Engineer: The target is the UPF0125 protein CGU29_11225 from Pseudomonadota, or possibly one domain of it: MKIEVIYAGRQRQAIVAVNVEDDASIEAAIRKSGILQQFPEIDLASQKVGIFGKPKPLDTLLKAGDRIEIYRPAMAGARKRSGGDEADSE

The starting design is a 94-residue minibinder: QEVDIDYDKMMEALEKSGAFEGESKADDKKNFKKAVKVVAKFGGVSESAVERMAFRNFKNSKTNDRQAMAIFLNYIKNADEEEMKDFIRQVKNQ

This is the structural model for those sequences.
């Protein structure tokens, strides 16, 4: 099945199509796409991913026509609005 | 060349427009147009100028029109205030 993988970094962006096995995971598709080699700054251990705007675990199984989105890293030690008191509202 | 936008209200309007609620690649064109309309409104620029800049920035020899729209949508969804101001500045200066 054909999957798209997108990364919109601050300075460079790309979308890559990849063919994967049925029931391939998000991580498997990302690694097969070559996008990690194209963007060495991507670190899947720390960066969130998603499908059509919805965050998903890396082991999520894909459907045909899905687009995987790799999100930019969170700032070190921050969850955007660190402070603890807004964790549930954010 | 200062851009003055209400970033928080702009992002709220983008979400309310449904531009980020696509469920398939088939939604890319309609959602692109929704996002273009909101960006144009808050940036004080024409929709066609926003579209031209989106394609200038995100279409190349390796992407088709739909893929450029997808990159634009993803970029705008995750843009911080300075990135959004920079995009609108580019639109005004093209």
């Amino acid at each position: 099945m054909k999957i798209e993988v997108i990364y919109a970094g601050r300075q460079r962006q790309a979308i890559v199509a990849v063919n994967v096995e049925d029931d391939a995971s998000i991580e498997a598709a990302i690694r097969k796409s070559g996008i990690l080699q194209q963007f060495p700054e991507i670190d899947l251990a720390s960066q969130k991913v998603g499908i059509f705007g919805k965050p998903k675990p890396l082991d999520t199984l894909l459907k045909a026509g899905d687009r995987i989105e790799i999100y930019r890293p969170a700032m070190a030690g921050a969850r955007k609005r660190s402070g603890g008191d807004e964790a549930d509202s954010e | 060349q200062e851009v003055d936008i209400d970033y928080d209200k702009m992002m709220e309007a983008l979400e309310k427009s449904g531009a980020f609620e696509g469920e398939s690649k088939a939604d890319d064109k309609k959602n692109f147009k929704k996002a273009v309309k909101v960006v144009a409104k808050f940036g004080g620029v024409s929709e066609s100028a926003v579209e031209r800049m989106a394609f200038r920035n995100f279409k190349n020899s390796k992407t088709n029109d739909r893929q450029a729209m997808a990159i634009f949508l993803n970029y705008i969804k995750n843009a911080d205030e300075e990135e959004m101001k920079d995009f609108i500045r580019q639109v005004k200066n093209q």

How does it sit?

Analyst: All structures and binding effects here come from computation, not measurement. The binder's fourth helix lies across target strand residues Glu4, Ile6, Ala8, Gln13 and Ile15. Binder Asp28 pairs with target Arg67, while binder Asp80 and Glu83 meet the target's loop arginines, Arg10 and, for Glu83, Arg72.

Engineer: In helix 4, binder Gln67 hydrogen-bonds to target Glu4, and binder Asn78 makes a backbone hydrogen bond with target Arg72. Does Q67V+N78W+E83Q weaken or strengthen binding?

Analyst: It weakens predicted binding sharply. Trp78 reaches target Tyr71, but Val67 loses the hydrogen bond and Gln83 trades two salt bridges for hydrogen bonds. Those polar losses may outweigh the added packing.

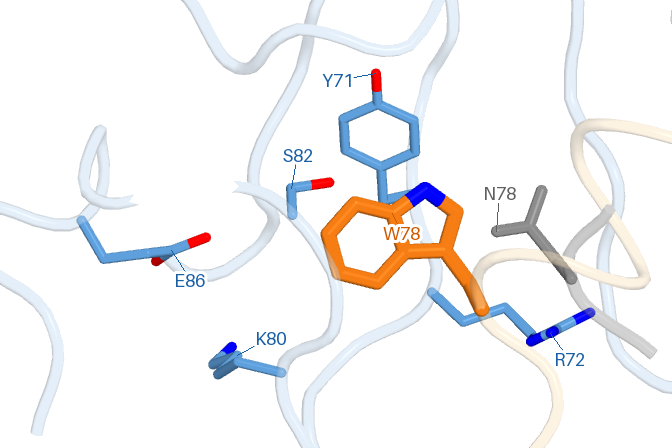
N78W near target Tyr71 and Arg72, with the old side chain gray, the new one orange and target residues blue. These views use one predicted model apiece and draw its polar contacts as dashes; the text counts only contacts that most of the models share.

Engineer: Binder Asn74, in helix 4, rests on target Ile6 and Ala8; binder Phe42 has no lasting contact. Is the interaction likely to be reinforced by F42Y+N74L?

Analyst: Yes, likely reinforced, making this the running best. Leu74 covers target Ile6, Tyr7, Ala8 and Tyr71, a largely hydrophobic patch that plausibly prefers leucine to an amide. Tyr42 makes no steady contact, though its share isn't isolated.

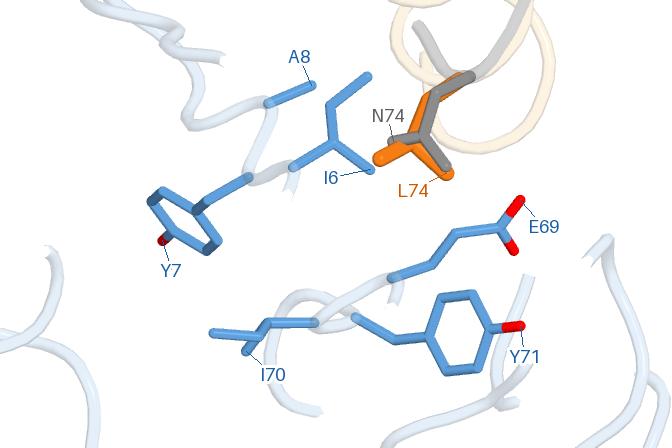
N74L with target Ile6, Tyr7, Ala8 and Tyr71.

Engineer: Binder loop residue Ser24 grazes target Phe52. Binder Arg66, in helix 4, pairs with target Glu4, close to the like-charged target Arg67. How does S24L+R66H affect the favourability of binding?

Analyst: It goes down steeply in the prediction. Leu24 adds little, His66 loses the salt bridge, and binder Gln67 lets go of Glu4. New salt bridges elsewhere apparently don't compensate.

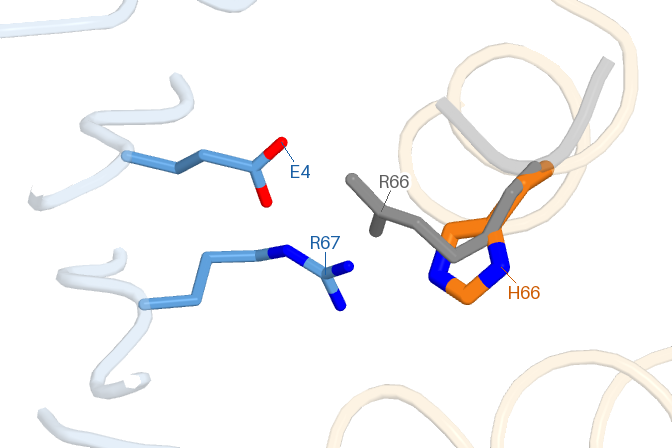
R66H with target Glu4 and Arg67.

Engineer: Binder Phe58, in helix 3, leans on target Gln13, and binder Glu83, in helix 5, bridges target Arg10 and Arg72. Would F58L+E83D be a gain or a loss?

Analyst: A predicted loss. Both smaller side chains keep their partners, so the contacts don't explain it.

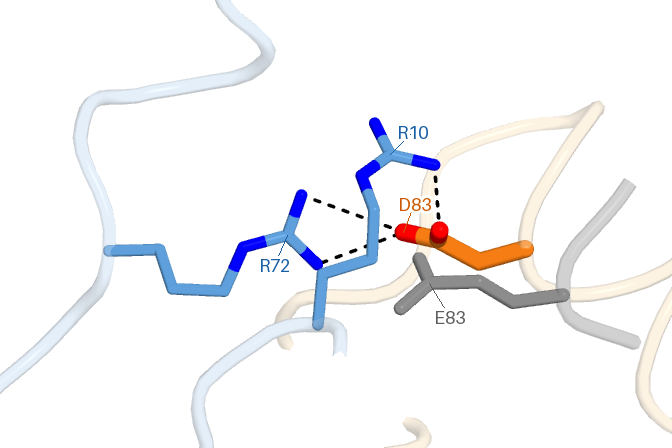
E83D with target Arg10 and Arg72.

Engineer: In the binder's loops, Ser24 skims target Phe52 and Ala79 skims target Arg72. Would S24L+A79D make the binder better?

Analyst: Probably not; it looks much worse. Asp79 pairs with target Arg81, but neighbouring contacts rearrange: binder Asn78 loses its bond to Arg72, and binder Tyr75 leaves target Gln13. That may be the cost, though Leu24 could contribute.

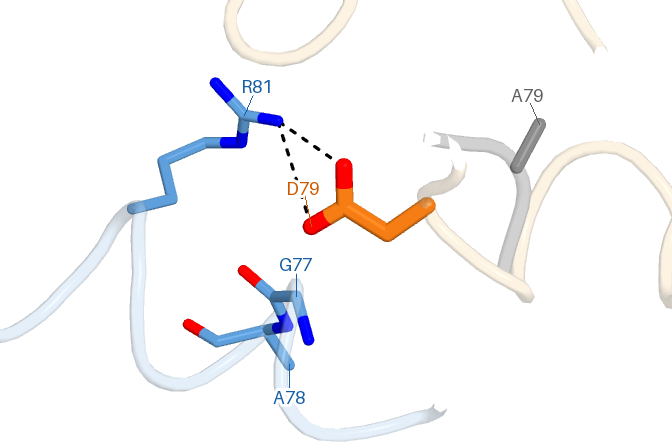
A79D near target Arg81, with the old binder laid onto the new pose.

Engineer: Binder Tyr75, in helix 4, lies against target Gln13. Were the binder to carry S24N+Y75L, again changing the serine beside target Phe52, how would it fare?

Analyst: Likely far worse than the running best. Asn24 settles on Phe52 and Leu75 on target Ala8, but the pose shifts and binder Lys25 loses its packing. Either replacement might be displacing the binder.

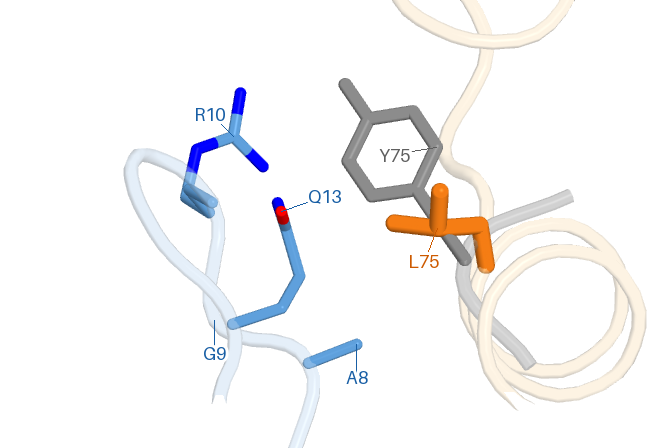
Y75L with target Ala8 and Gln13.

Engineer: In the binder's loops, Gly22 brushes target Phe52 and Thr63 brushes target Ile15. Binder Asp65 has no steady partner. Does G22A+T63N+D65S weaken or strengthen binding?

Analyst: It strengthens predicted binding and becomes the running best. Ala22 packs against Phe52, and their backbones hydrogen-bond, while Asn63 and Ser65 add no contacts. A methyl group meeting an aromatic ring is a plausible reason, but the three aren't separated.

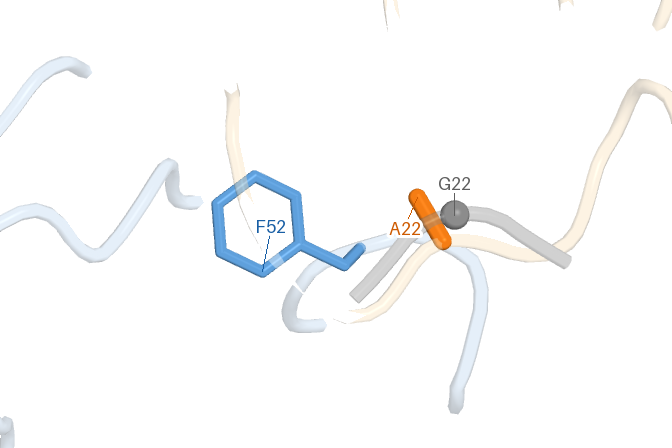
G22A with target Phe52, the old binder laid onto the new pose.

Engineer: Binder Ile71, in helix 4, sits on target Ile6, Gln13 and Ile15, while binder Arg66 pairs with target Glu4. Is the interaction likely to be reinforced by R66H+I71L?

Analyst: No, likely badly undermined. His66 holds nothing steadily, and Leu71 exchanges Ile15 for target Ala14. The lost salt bridge and the altered fit could both matter.

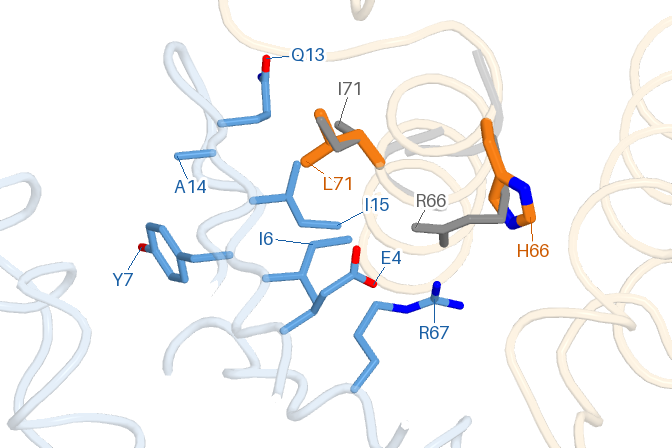
I71L and R66H with target Glu4, Ile6, Gln13, Ala14 and Ile15.

Engineer: Binder Asn78 has that backbone hydrogen bond with target Arg72. How does N78S alone affect the favourability of binding?

Analyst: It is computed to go up, so Ser78 joins the running best. It packs against Arg72 without the hydrogen bond. A small side chain may fit this loop more comfortably, and here the credit belongs to a single replacement.

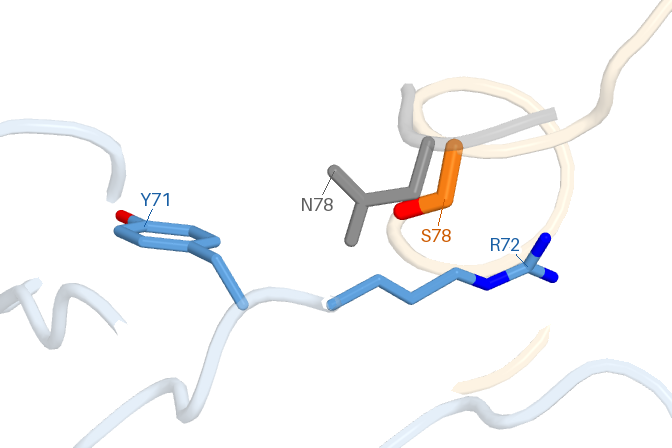
N78S with target Tyr71 and Arg72.

Engineer: Binder Lys25, in helix 2, touches target Phe52 and Gly65. Binder Gln67 bonds to target Glu4, and binder Ile71 covers target Ile6, Gln13 and Ile15. Would K25F+Q67M+I71V be a gain or a loss?

Analyst: Neither, as modelled, so the running best stays. Phe25 spreads onto target Glu4, Asp66 and Arg67, Val71 keeps its partners, and Met67 loses the hydrogen bond. Gains and losses may cancel.

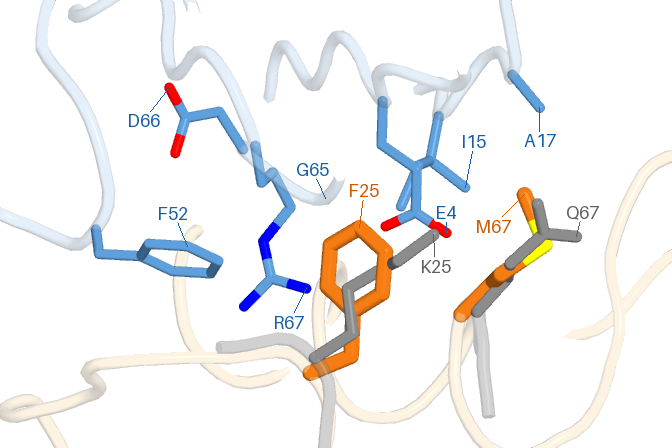
K25F and Q67M with target Glu4, Ile15, Phe52, Gly65 and Arg67.

Engineer: Binder Ala22 rests on target Phe52, and binder Ala70, in helix 4, on target Arg67. Would A22E+A70Q make the binder better?

Analyst: Probably not; it looks far worse. Both new side chains bond to Arg67, but Glu22 also approaches target Glu69. Charge repulsion or crowding where alanines sat may outweigh the new bonds.

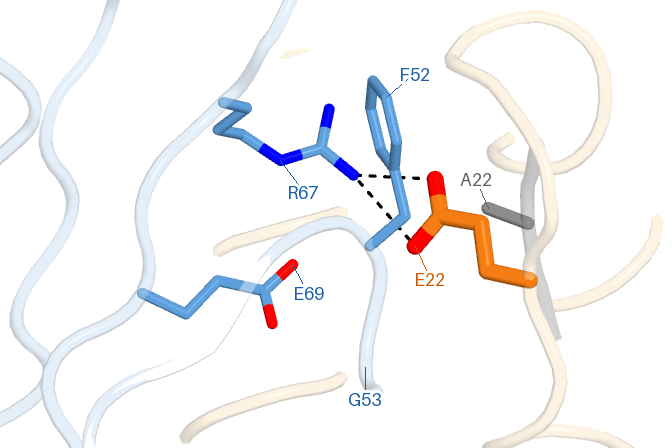
A22E with target Phe52, Arg67 and Glu69.

Engineer: Binder loop residue Phe20 only grazes target Gly53. How would a binder carrying F20H fare?

Analyst: Likely on par with the running best, which stays. His20 merely brushes target Phe52 and Gly53, so the position seems peripheral.

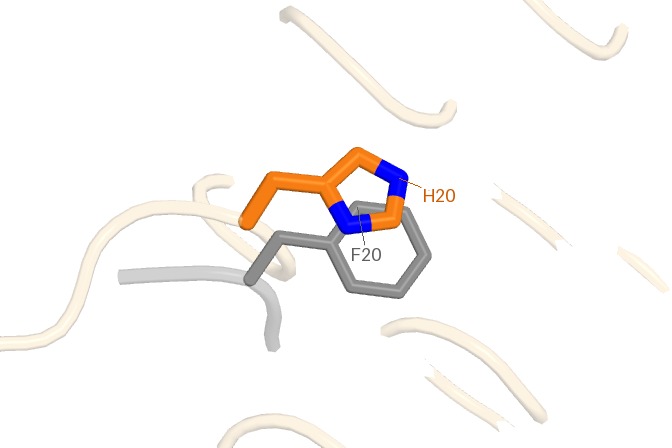
F20H, with no target residue close enough to be drawn.

Engineer: Binder Asp28, in helix 2, forms a salt bridge with target Arg67. Does D28I weaken or strengthen binding?

Analyst: It greatly weakens predicted binding. Ile28 hardly reaches Arg67, and binder Arg66 also loses its bridge to target Glu4. The aspartate may support both pairs by offsetting the charge of two nearby arginines.

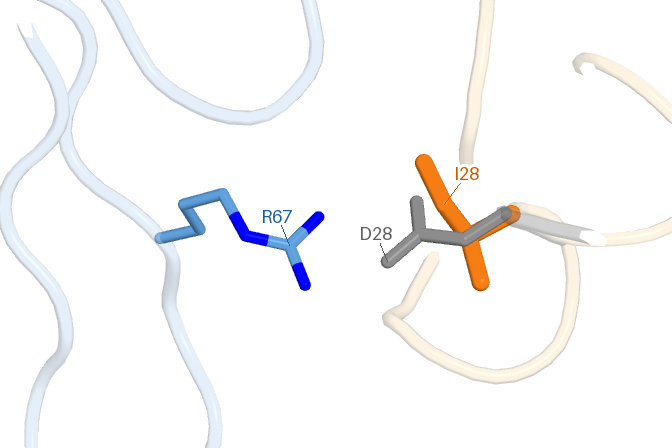
D28I with target Arg67.

Engineer: Binder Asn63 skims target Ile15, binder Arg66 pairs with target Glu4, and binder Leu74 covers the patch around target Ile6. Is the interaction likely to be reinforced by N63T+R66K+L74A?

Analyst: No, likely severely undermined. Thr63 changes little, Lys66 finds no steady partner despite its charge, and Ala74 touches only target Glu69. Uncovering the hydrophobic patch probably hurts, as may losing arginine's reach.

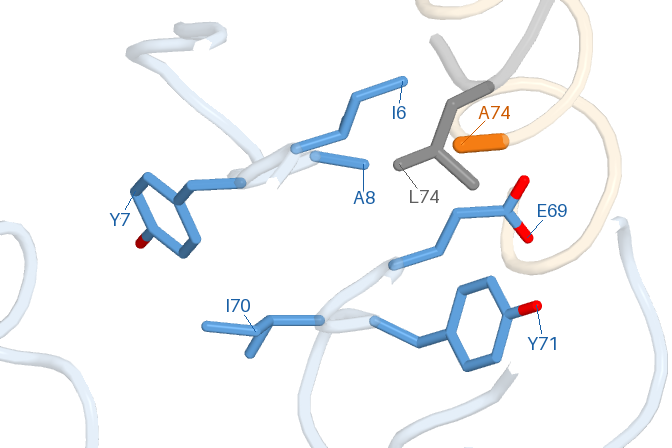
L74A with target Ile6, Tyr7, Ala8, Glu69 and Tyr71.

Engineer: Binder Gln67 bonds to target Glu4, binder Lys77 in helix 4 brushes target Gly53 and Tyr71, and binder Glu83 bridges target Arg10 and Arg72. How does Q67A+K77R+E83F affect the favourability of binding?

Analyst: The prediction drops steeply. Arg77 bonds to Gly53's backbone, but Ala67 loses Glu4, and Phe83 lies against the arginines without balancing their charge. The lost polar contacts probably dominate.

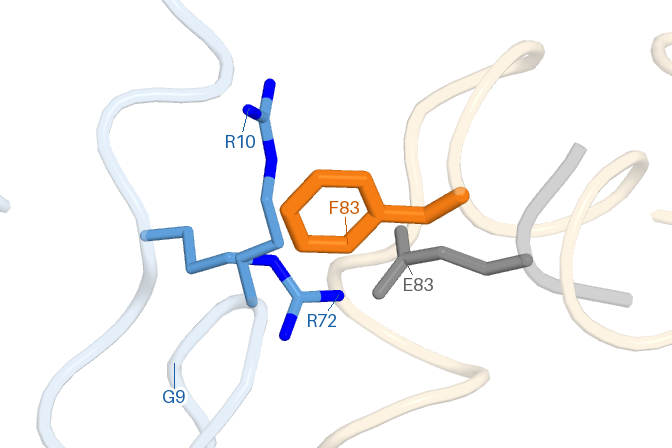
E83F with target Arg10 and Arg72.

Engineer: Binder Phe58 rests on target Gln13, and binder Arg66 sits between target Glu4 and Arg67. Would F58H+R66E be a gain or a loss?

Analyst: A predicted loss. His58 still meets Gln13, but Glu66 gives up Glu4 without pairing with Arg67. The missing bridge is a likely contributor.

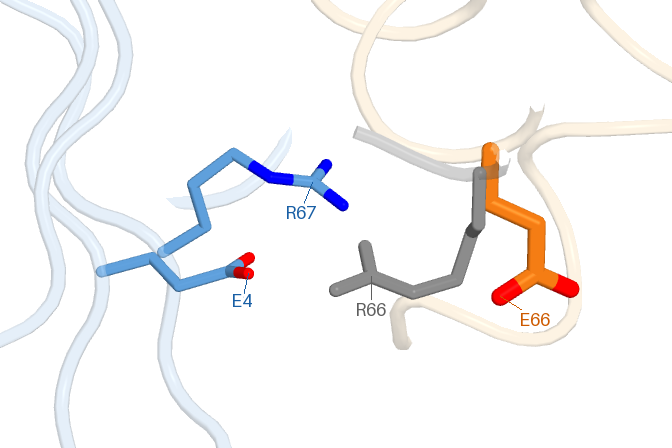
R66E with target Glu4 and Arg67.

Engineer: Which design comes out best overall?

Analyst: The one carrying G22A+F42Y+T63N+D65S+N74L+N78S, predicted to bind far better than the start, with a confidently modelled interface: QEVDIDYDKMMEALEKSGAFEAESKADDKKNFKKAVKVVAKYGGVSESAVERMAFRNFKNSKNNSRQAMAIFLLYIKSADEEEMKDFIRQVKNQ

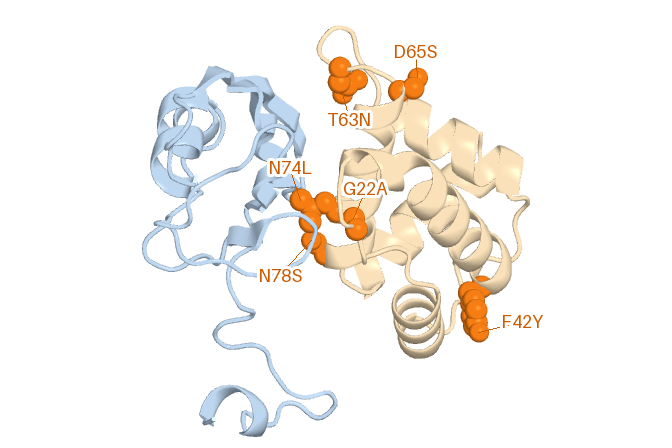
The whole final complex, target pale blue and binder pale orange, with side chains that differ from the start as orange spheres.

Engineer: What does this target want from a binder?

Analyst: The predictions favor a hydrophobic centre flanked by charge pairs. Binder Leu74 and Ile71 cover the strands around target Ile6, with binder Phe58 and Tyr75 against target Gln13. Small side chains appear to suit binder positions 22, 70 and 78, facing target Phe52, Arg67 and Arg72 respectively.

Around that centre, they favor binder Asp28 against target Arg67, binder Arg66 against target Glu4, and binder Asp80 and Glu83 at target Arg10, with Glu83 also reaching Arg72. Asp28 has the clearest evidence, since it is replaced alone. Binder Gln67 offers a hydrogen bond that seems tradable.

They disfavor designs that break those salt bridges, shrink Leu74, or put a negative charge near target Glu69, though most of that evidence comes from combined replacements. Extra contacts alone don't ensure better predicted binding.